Target, a DUF7674 domain-containing protein: MKQFNESLVRKMERLASITISSLQLGKKARTKRCLALADELLSKGNEEMKNAITNVYLYSVSHYLELNRYPISKMLPVTLRNEYVKQINTSGV

Starting binder: SEKEFRLDLLDLLNAVLNGEIDSAEARRRLAELRKKYGEEIFKALAEKFGLNPDELEEAIAEDND

Folding the sequences together gives this model.
């Protein structure tokens, strides 16, 4: 049985694109809903979901937030924020 | 299965969040998910996914003002 990781990866890529697009359009409510959904999936998802959120969604969204100097710590819900901090500590080598 | 439910729900939520479907179509698709999995199983899976079914309908309505 093939894993659903590829399909899940594509859905997380789309969620990231929607999040970034909503930020660019100034749609604050949509942005918050996108971030809340991703946070819930990271918090309650299985390992496949957590990996997709971490490696696909958060990677893309945090990069965009950094480049555009958004206040990342204020914007990310707690689960995403904790994961972001872990990624900084790991990749800061 | 739980994996199929997750993908189906994510497809619906992404379509709503991106403005691809209006609230009437989103509610039709949500009703189809309830029919596909059964109301009891749908509620159990949605709650396990961290999403209350009533909150899903409210989120759909908010995006289509």
């Amino acid at each position: 049985m093939k894993q659903f990781n590829e399909s899940l990866v594509r859905k997380m890529e789309r969620l990231a694109s929607i999040t970034i697009s909503s930020l660019q359009l100034g749609k604050k409510a949509r942005t918050k809903r996108c971030l809340a959904l991703a946070d819930e999936l990271l918090s309650k998802g299985n390992e496949e979901m957590k990996n997709a959120i971490t490696n696909v969604y958060l990677y893309s969204v945090s990069h965009y937030l950094e480049l555009n100097r958004y206040p990342i710590s204020k914007m990310l819900p707690v689960t995403l924020r904790n994961e972001y901090v872990k990624q900084i500590n790991t990749s800061g080598v | 299965s739980e994996k199929e439910f997750r993908l189906d729900l994510l497809d619906l939520l992404n379509a709503v969040l991106n403005g691809e479907i209006d609230s009437a179509e989103a509610r039709r698709r949500l009703a189809e998910l309830r029919k596909k999995y059964g109301e009891e199983i749908f509620k159990a899976l949605a709650e396990k996914f961290g999403l209350n079914p009533d909150e899903l309908e409210e989120a759909i309505a908010e995006d289509n003002d």

Every structure here, and every gain, loss or lack of change, is computed rather than measured.

## Mutant 1

The starting binder is the first baseline. On its helix 1, L7 lies against target F4, S7, L8 and K11, L13 meets target L37, and A15 has no steady partner. What do L7->Y, L13->F and A15->I do together?

Result: The modelled interface deteriorates sharply, and no bound arrangement is predicted with confidence. Aromatic rings may be too bulky for the two leucine sites, though the mutations cannot be judged separately.

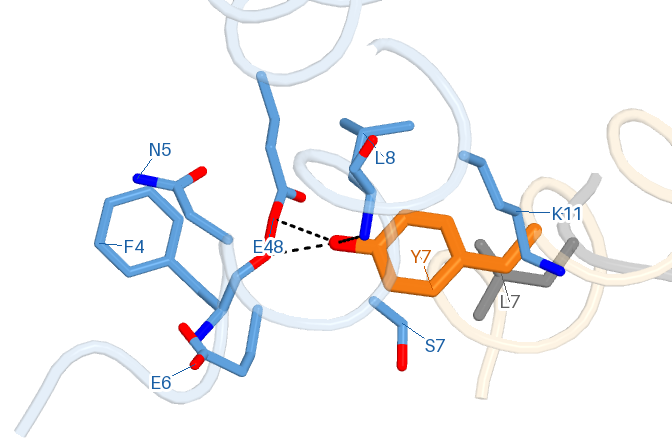
L7->Y near target F4, S7, L8 and K11, with the old side chain gray, the new one orange and target residues blue. Each close-up shows one of several predicted models, with close polar atoms joined by dashes; the text counts only contacts that most of the models share.

## Mutant 2

Binder R6, on helix 1, hydrogen-bonds to target N46 and touches target M49, while E62 on helix 4 forms a salt bridge with target R33. How does the design respond to R6->E and E62->A, with L7->K beside target K11?

Result: It is much less likely to bind, by the model, and its placement is uncertain. Lysine at position 7 plausibly brings a positive charge into a largely nonpolar contact, next to another lysine.

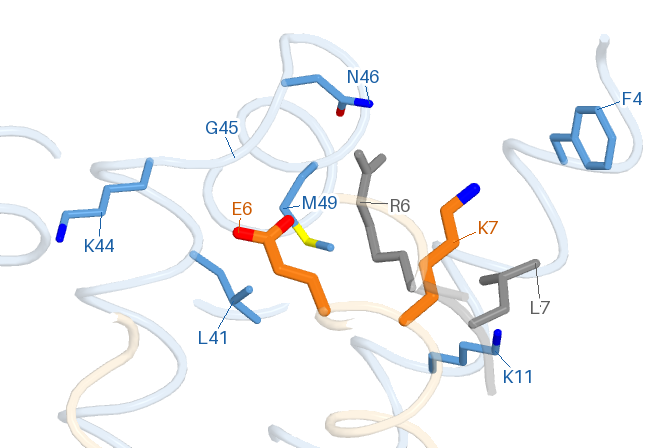
L7->K and R6->E, with target F4, K11, N46 and M49.

## Mutant 3

On binder helix 1, N14 hydrogen-bonds to the backbone of target K11 and rests against target R14 and I18. Binder R29 (helix 2) has no steady contact, and K48 (helix 3) grazes target K44. What follows from N14->V, R29->K and K48->R?

Result: A large deterioration of the modelled interface leaves no reliable contacts to inspect. The likeliest cause is N14->V, since the other swaps preserve charge and a valine side chain cannot hydrogen-bond.

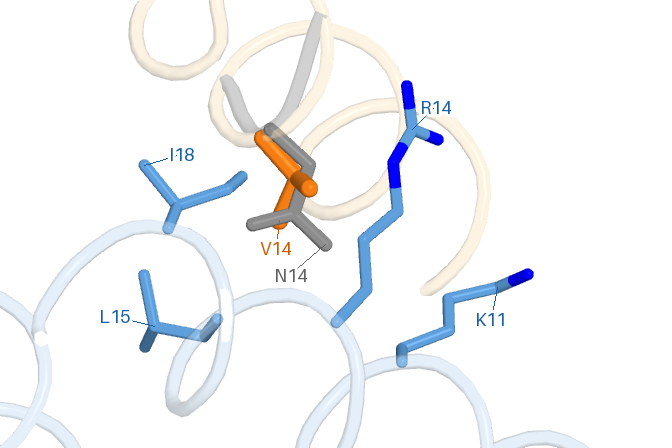
N14->V overlaid on the baseline pose, with target K11, R14, L15 and I18.

## Mutant 4

Binder K3, on helix 1, touches target F4, as L7 does, and pairs with target E48. In the binder's loops, E20 pairs with target R14, and G50 brushes target E40 and K44. What is the effect of K3->Y, L7->W, E20->Q and G50->Y?

Result: By the model, binding becomes far less likely, with no dependable pose. Removing the charges behind two salt bridges could contribute, as could crowding by tryptophan.

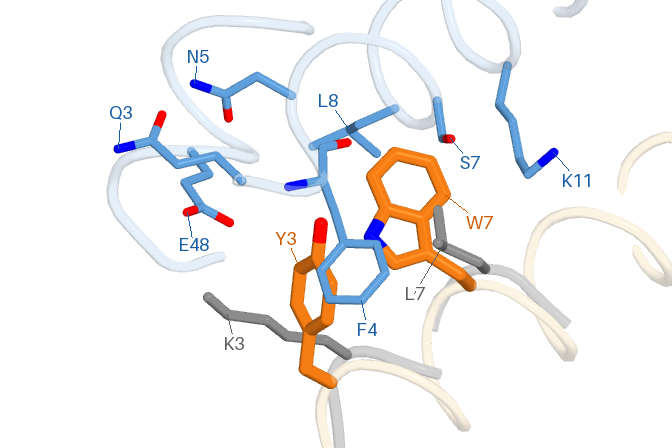
L7->W and K3->Y overlaid on the baseline pose, with target F4, L8, K11 and E48.

## Mutant 5

Binder L13 rests on target L37. What happens with L13->I alone, which changes shape while preserving size?

Result: The modelled interface deteriorates, and the binder's position becomes uncertain. Isoleucine branches closer to the backbone and may fit less well in this particular baseline, but no contacts are available to confirm that.

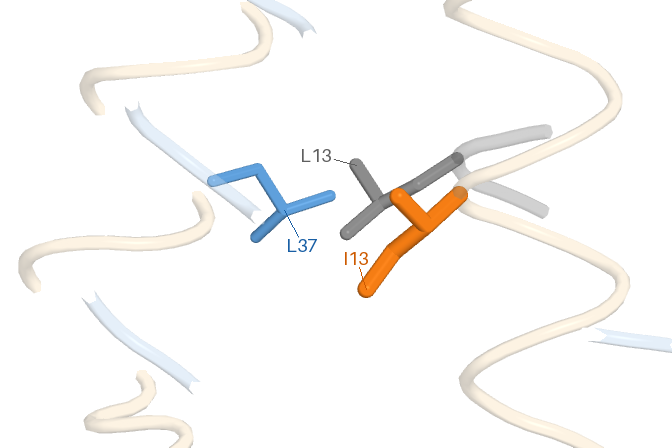
L13->I beside target L37.

## Mutant 6

On binder helix 4, D63 makes a salt bridge with target R33. How does the single mutation D63->M fare?

Result: The mutant is less likely to bind, by the model, and has no trustworthy pose. Methionine cannot pair with arginine by charge, a loss this baseline apparently does not absorb.

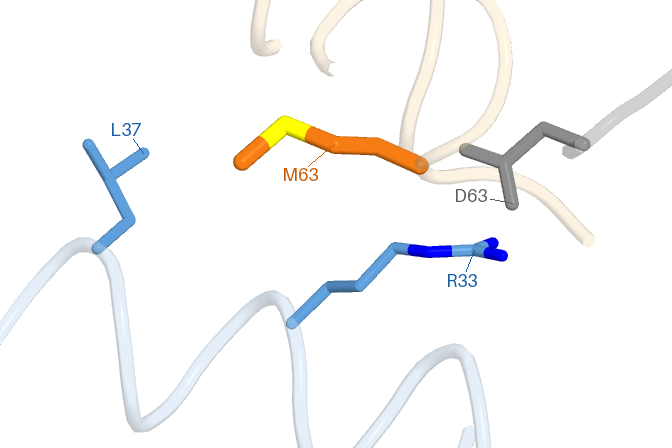
D63->M overlaid on the baseline pose, with target R33 and L37.

## Mutant 7

Binder L10, on helix 1, sits against target K11 and M12. Loop residue L51 skims target L37, and A59 on helix 4 skims target R33, the partner of binder D63. What comes of L10->Q, L51->Y, A59->Q and D63->R?

Result: The modelled interface deteriorates greatly, and no convincing complex emerges. Glutamine may be too polar for the L10 site, and arginine at 63 could repel target R33.

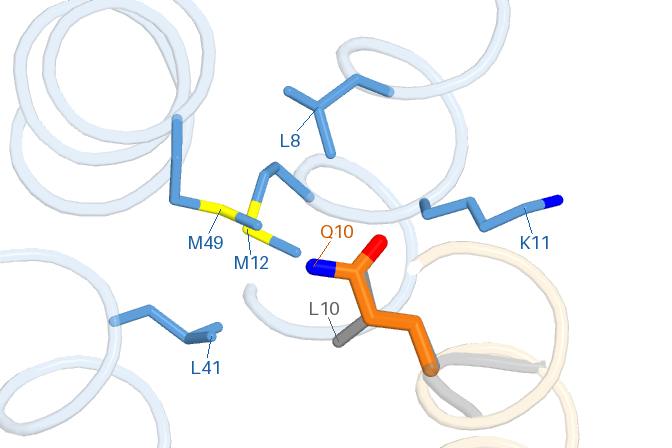
L10->Q overlaid on the baseline pose, with target L8, K11 and M12.

## Mutant 8

On binder helix 1, L7 and N14 both contact target K11, and N18 leans on target I18. Binder F42, on helix 3, has no steady target contact. Where do L7->K, N14->V, N18->M and F42->A leave the design?

Result: It is far less likely to bind, by the model, and cannot be placed reliably. Lost nonpolar packing at 7 and a lost hydrogen bond at 14 are plausible causes; shrinking F42 might also loosen the binder's fold.

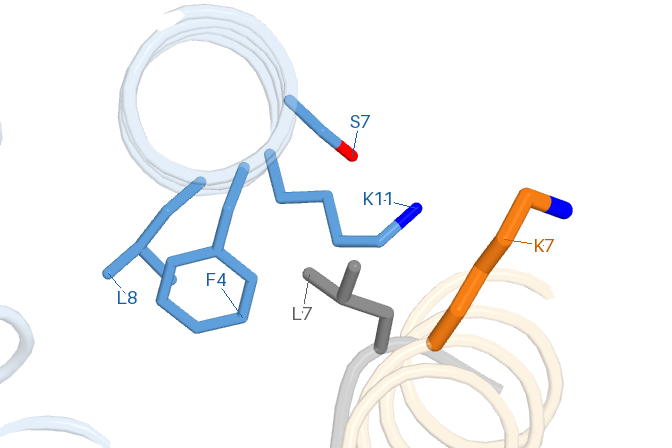
L7->K among target F4, S7, L8 and K11.

## Mutant 9

Binder L7 covers the patch around target F4 and L8, N18 touches target I18, and D63 pairs with target R33. What if they change together as L7->Q, N18->D and D63->W?

Result: The modelled interface deteriorates severely, with no clear docking position. Two packing residues become more polar and a salt-bridge partner disappears, any of which could matter.

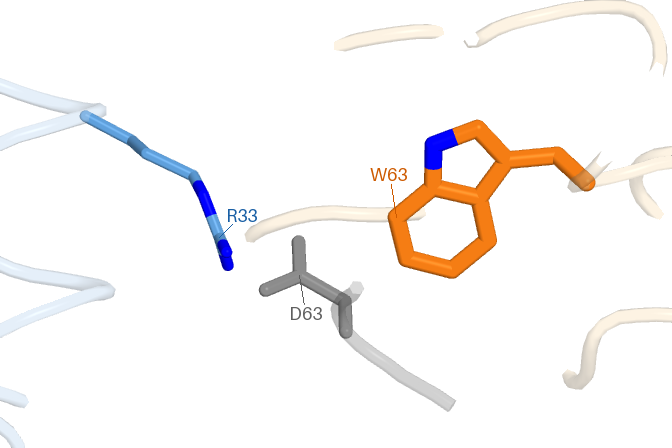
D63->W overlaid on the baseline pose, beside target R33.

## Mutant 10

Binder D11 (helix 1) and E20 form salt bridges with target K11 and R14, respectively. Between them, binder L17 touches target C34 and hydrogen-bonds through its backbone to target R30. How do D11->Q, L17->Q and E20->Y compare with the baseline?

Result: Binding is much less likely, by the model, and the pose is unresolved. Neutralizing two acids that face positive residues is probably costly, and glutamine may suit target C34 less well than leucine.

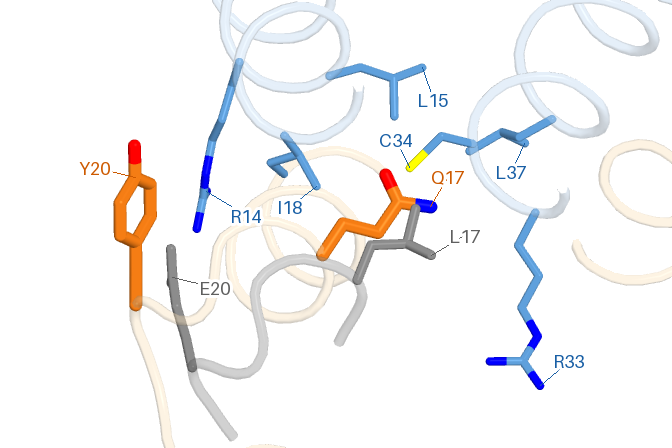
L17->Q and E20->Y overlaid on the baseline pose, with target R14, I18, R33 and C34.

## Mutant 11

Binder R6 contacts target N46 and M49, A59 lightly touches target R33, and D63 pairs with that same arginine. What do R6->E, A59->K and D63->M produce?

Result: The modelled interface improves greatly, and all three mutations enter the baseline. Binder E6 keeps the contact with target M49 but lacks the hydrogen bond to target N46. Binder M63 lies against target R33, and K59 has no steady partner.

These contacts do not readily explain the gain. D63->M was unfavorable alone and R6->E was part of the unfavorable mutant 2, so context seems to matter. One possibility is that glutamate at 6 makes helix 1 more complementary to a target face rich in lysine and arginine.

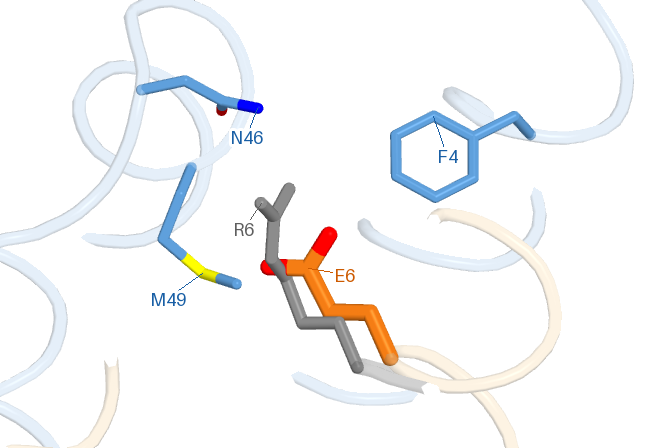
R6->E with target F4, N46 and M49.

## Mutant 12

In the new baseline, binder L13 still sits against target L37. What does L13->I alone do here?

Result: The mutant is far more likely to bind, by the model, and becomes the baseline. Binder I13 only grazes target L37, while F49 on binder helix 3 trades contact with target L41 for target E40 and K44.

The altered branching may let the neighboring helix settle differently against the target. The same mutation was unfavorable in mutant 5, so its value depends on the surrounding sequence.

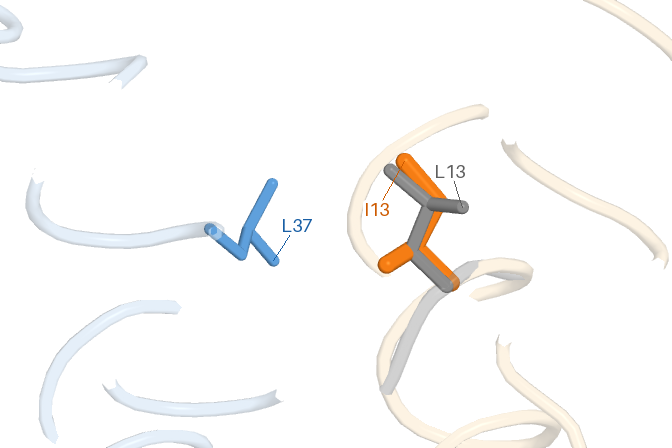
L13->I next to target L37.

## Mutant 13

Binder L7 still meets target F4 and L8, and E20 pairs with target R14. Binder E62 brushes target R33, and the terminal D65 brushes target A29 and R33. How do L7->F, E20->L, E62->D and D65->L fare?

Result: The modelled interface deteriorates markedly, leaving no credible pose. A rigid ring at 7 and the removal of the salt bridge at 20 are the likelier causes, since the other two sites make only light contact.

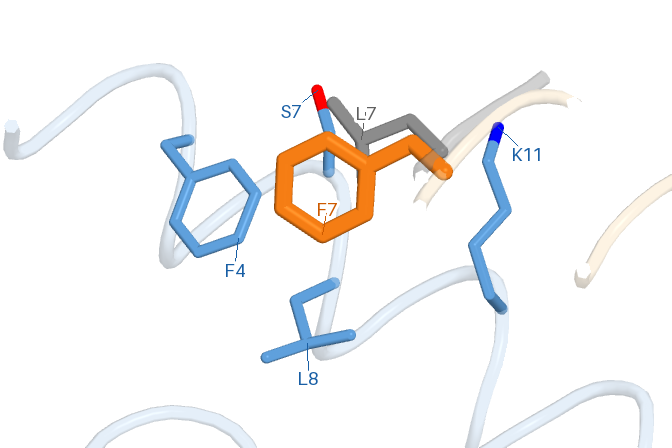
L7->F overlaid on the baseline pose, with target F4, S7, L8 and K11.

## Mutant 14

Binder D11 lies against target K11 and pairs with its charge. Loop residue G19 skims target R30, while binder N64, ending helix 4, and D65 skim target R33. What follows from D11->E, G19->A, N64->R and D65->G?

Result: By the model, the design is much less likely to bind, and its placement is unreliable. Glutamate may be too long at 11, the loop may need glycine's flexibility, or a more positive tail may repel target R33.

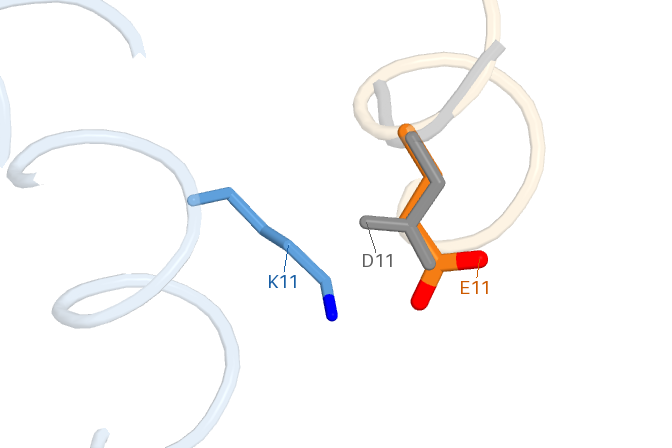
D11->E overlaid on the baseline pose, beside target K11.

## Mutant 15

Along binder helix 1, L7 contacts target F4, S7, L8 and K11, N14 hydrogen-bonds to the target K11 backbone, and N18 touches target I18. What is the effect of L7->V, N14->M and N18->E?

Result: The modelled interface deteriorates greatly despite several new contacts. Binder M14 lies across target K11, R14, L15 and I18 without the hydrogen bond, and E18 adds a salt bridge to target R14. Binder K48 and M63 gain packing against target K44 and R33, respectively.

However, binder V7 only grazes target K11, and binder K3, L10 and D11 lose their respective packing with target F4, M12 and K11. The first half of helix 1 appears to loosen, perhaps because valine is too short, and gains elsewhere do not seem to compensate.

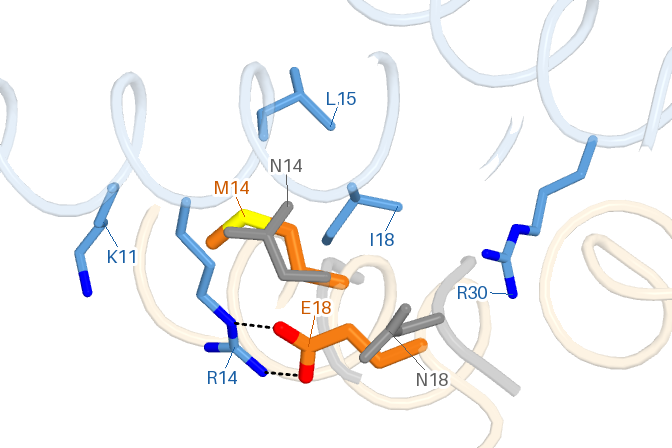
N14->M and N18->E, with target K11, R14, L15 and I18.

## Mutant 16

Binder L10 rests on target K11 and M12, D11 pairs with target K11, and N64 just reaches target R33. What happens with L10->M, D11->Q and N64->D?

Result: Binding becomes far less likely, by the model, with no firm prediction of the complex. Methionine remains nonpolar but is more flexible, and glutamine cannot form the salt bridge; either might weaken the modelled hold around target K11.

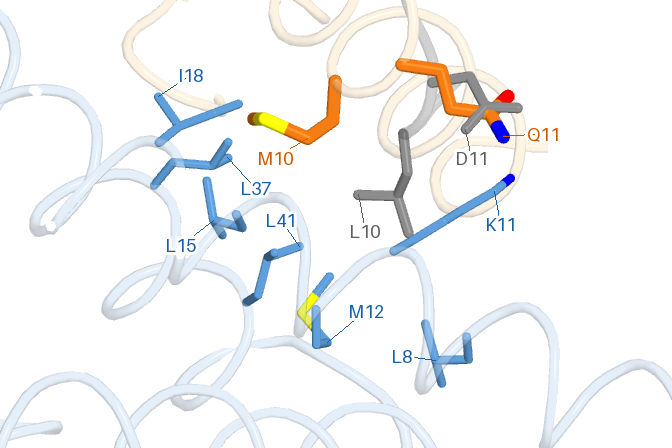
L10->M and D11->Q, with target L8, K11, M12 and L15.

## Mutant 17

Binder A15 on helix 1 and binder E40 and L45 on helix 3 have no steady target contacts, while E62 brushes target R33. How does the design respond to A15->K, E40->D, L45->Y and E62->S?

Result: The modelled interface improves, and all four mutations join the baseline. Binder K15 and D40 have no steady partners, Y45 grazes target L41, and S62 grazes target R33. Elsewhere, binder F49 regains target L41, and E6 again rests on target M49.

The larger tyrosine may help fill the edge of the interface, but the gain looks partly indirect and cannot be assigned to one mutation.

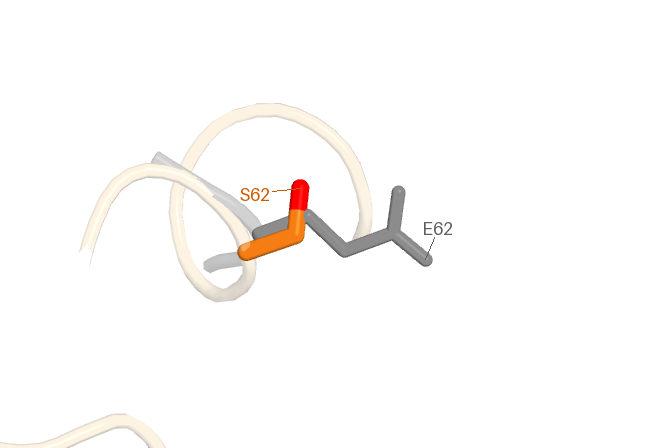
E62->S, with no target residue close enough to be drawn.

## Mutant 18

On binder helix 1, E6 touches target M49, L10 meets target K11 and M12, I13 skims target L37, and N18 rests on target I18. What comes of E6->P, L10->K, I13->L and N18->H?

Result: The modelled interface deteriorates sharply. The binder adopts a different pose, in which none of the four new residues keeps a steady target contact. Proline may disturb helix 1, and lysine at 10 would put a charge into a nonpolar contact.

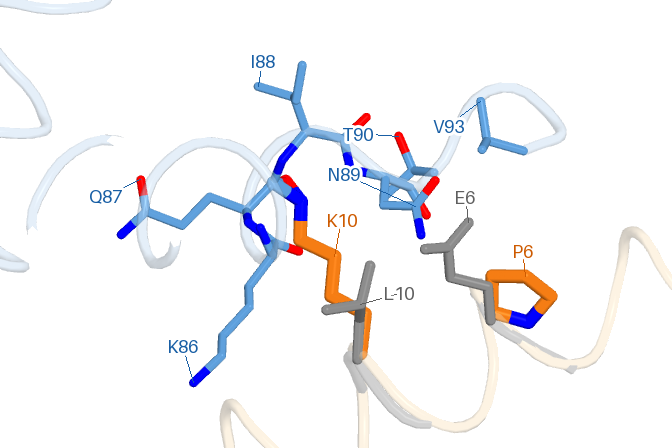
L10->K and E6->P, with the old binder overlaid on the new pose near target K86, Q87, I88 and V93.

## What the predictions favor

The best design overall is mutant 17: SEKEFELDLLDLINKVLNGEIDSAEARRRLAELRKKYGEDIFKAYAEKFGLNPDELEEKIASMND

It carries R6->E, L13->I, A15->K, E40->D, L45->Y, A59->K, E62->S and D63->M. Its interface is confidently predicted, and by the model it is far more likely to bind than the starting binder.

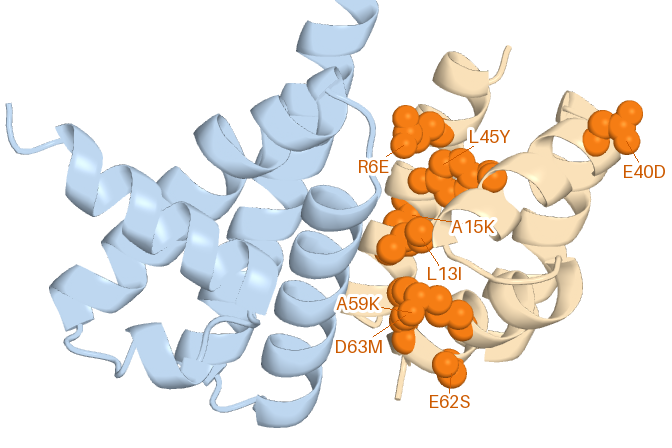
The final complex, with the target pale blue, the binder pale orange and side chains that differ from the start as orange spheres.

The predictions favor a binder whose helix 1 carries most of the interface. Leucine at 7 covers target F4, S7, L8 and K11, leucine at 10 meets target K11 and M12, and leucine at 17 meets target R33 and C34. Asparagine at 14 hydrogen-bonds to the target backbone, and asparagine at 18 touches target I18. Complementary charges border this strip: binder K3 with target E48, binder D11 with target K11, and binder E20 with target R14.

Beyond that helix, the aromatic binder F49 rests on target E40, L41 and K44. In the final complex, binder K59 pairs with target E40, and binder M63 and D65 hydrogen-bond through their backbones to target R33. Isoleucine at 13 and methionine at 63 are favored only in designs that also carry E6 and K59; each was unfavorable alone in the starting binder.

The predictions disfavor aromatic, charged, polar or shorter residues at binder position 7, polar or charged ones at 10, and proline within helix 1. They also disfavor giving up the hydrogen bond at 14 or the acids at 11 and 20. These mutations all came in combinations, so the warnings rest on patterns, the most repeated being at L7.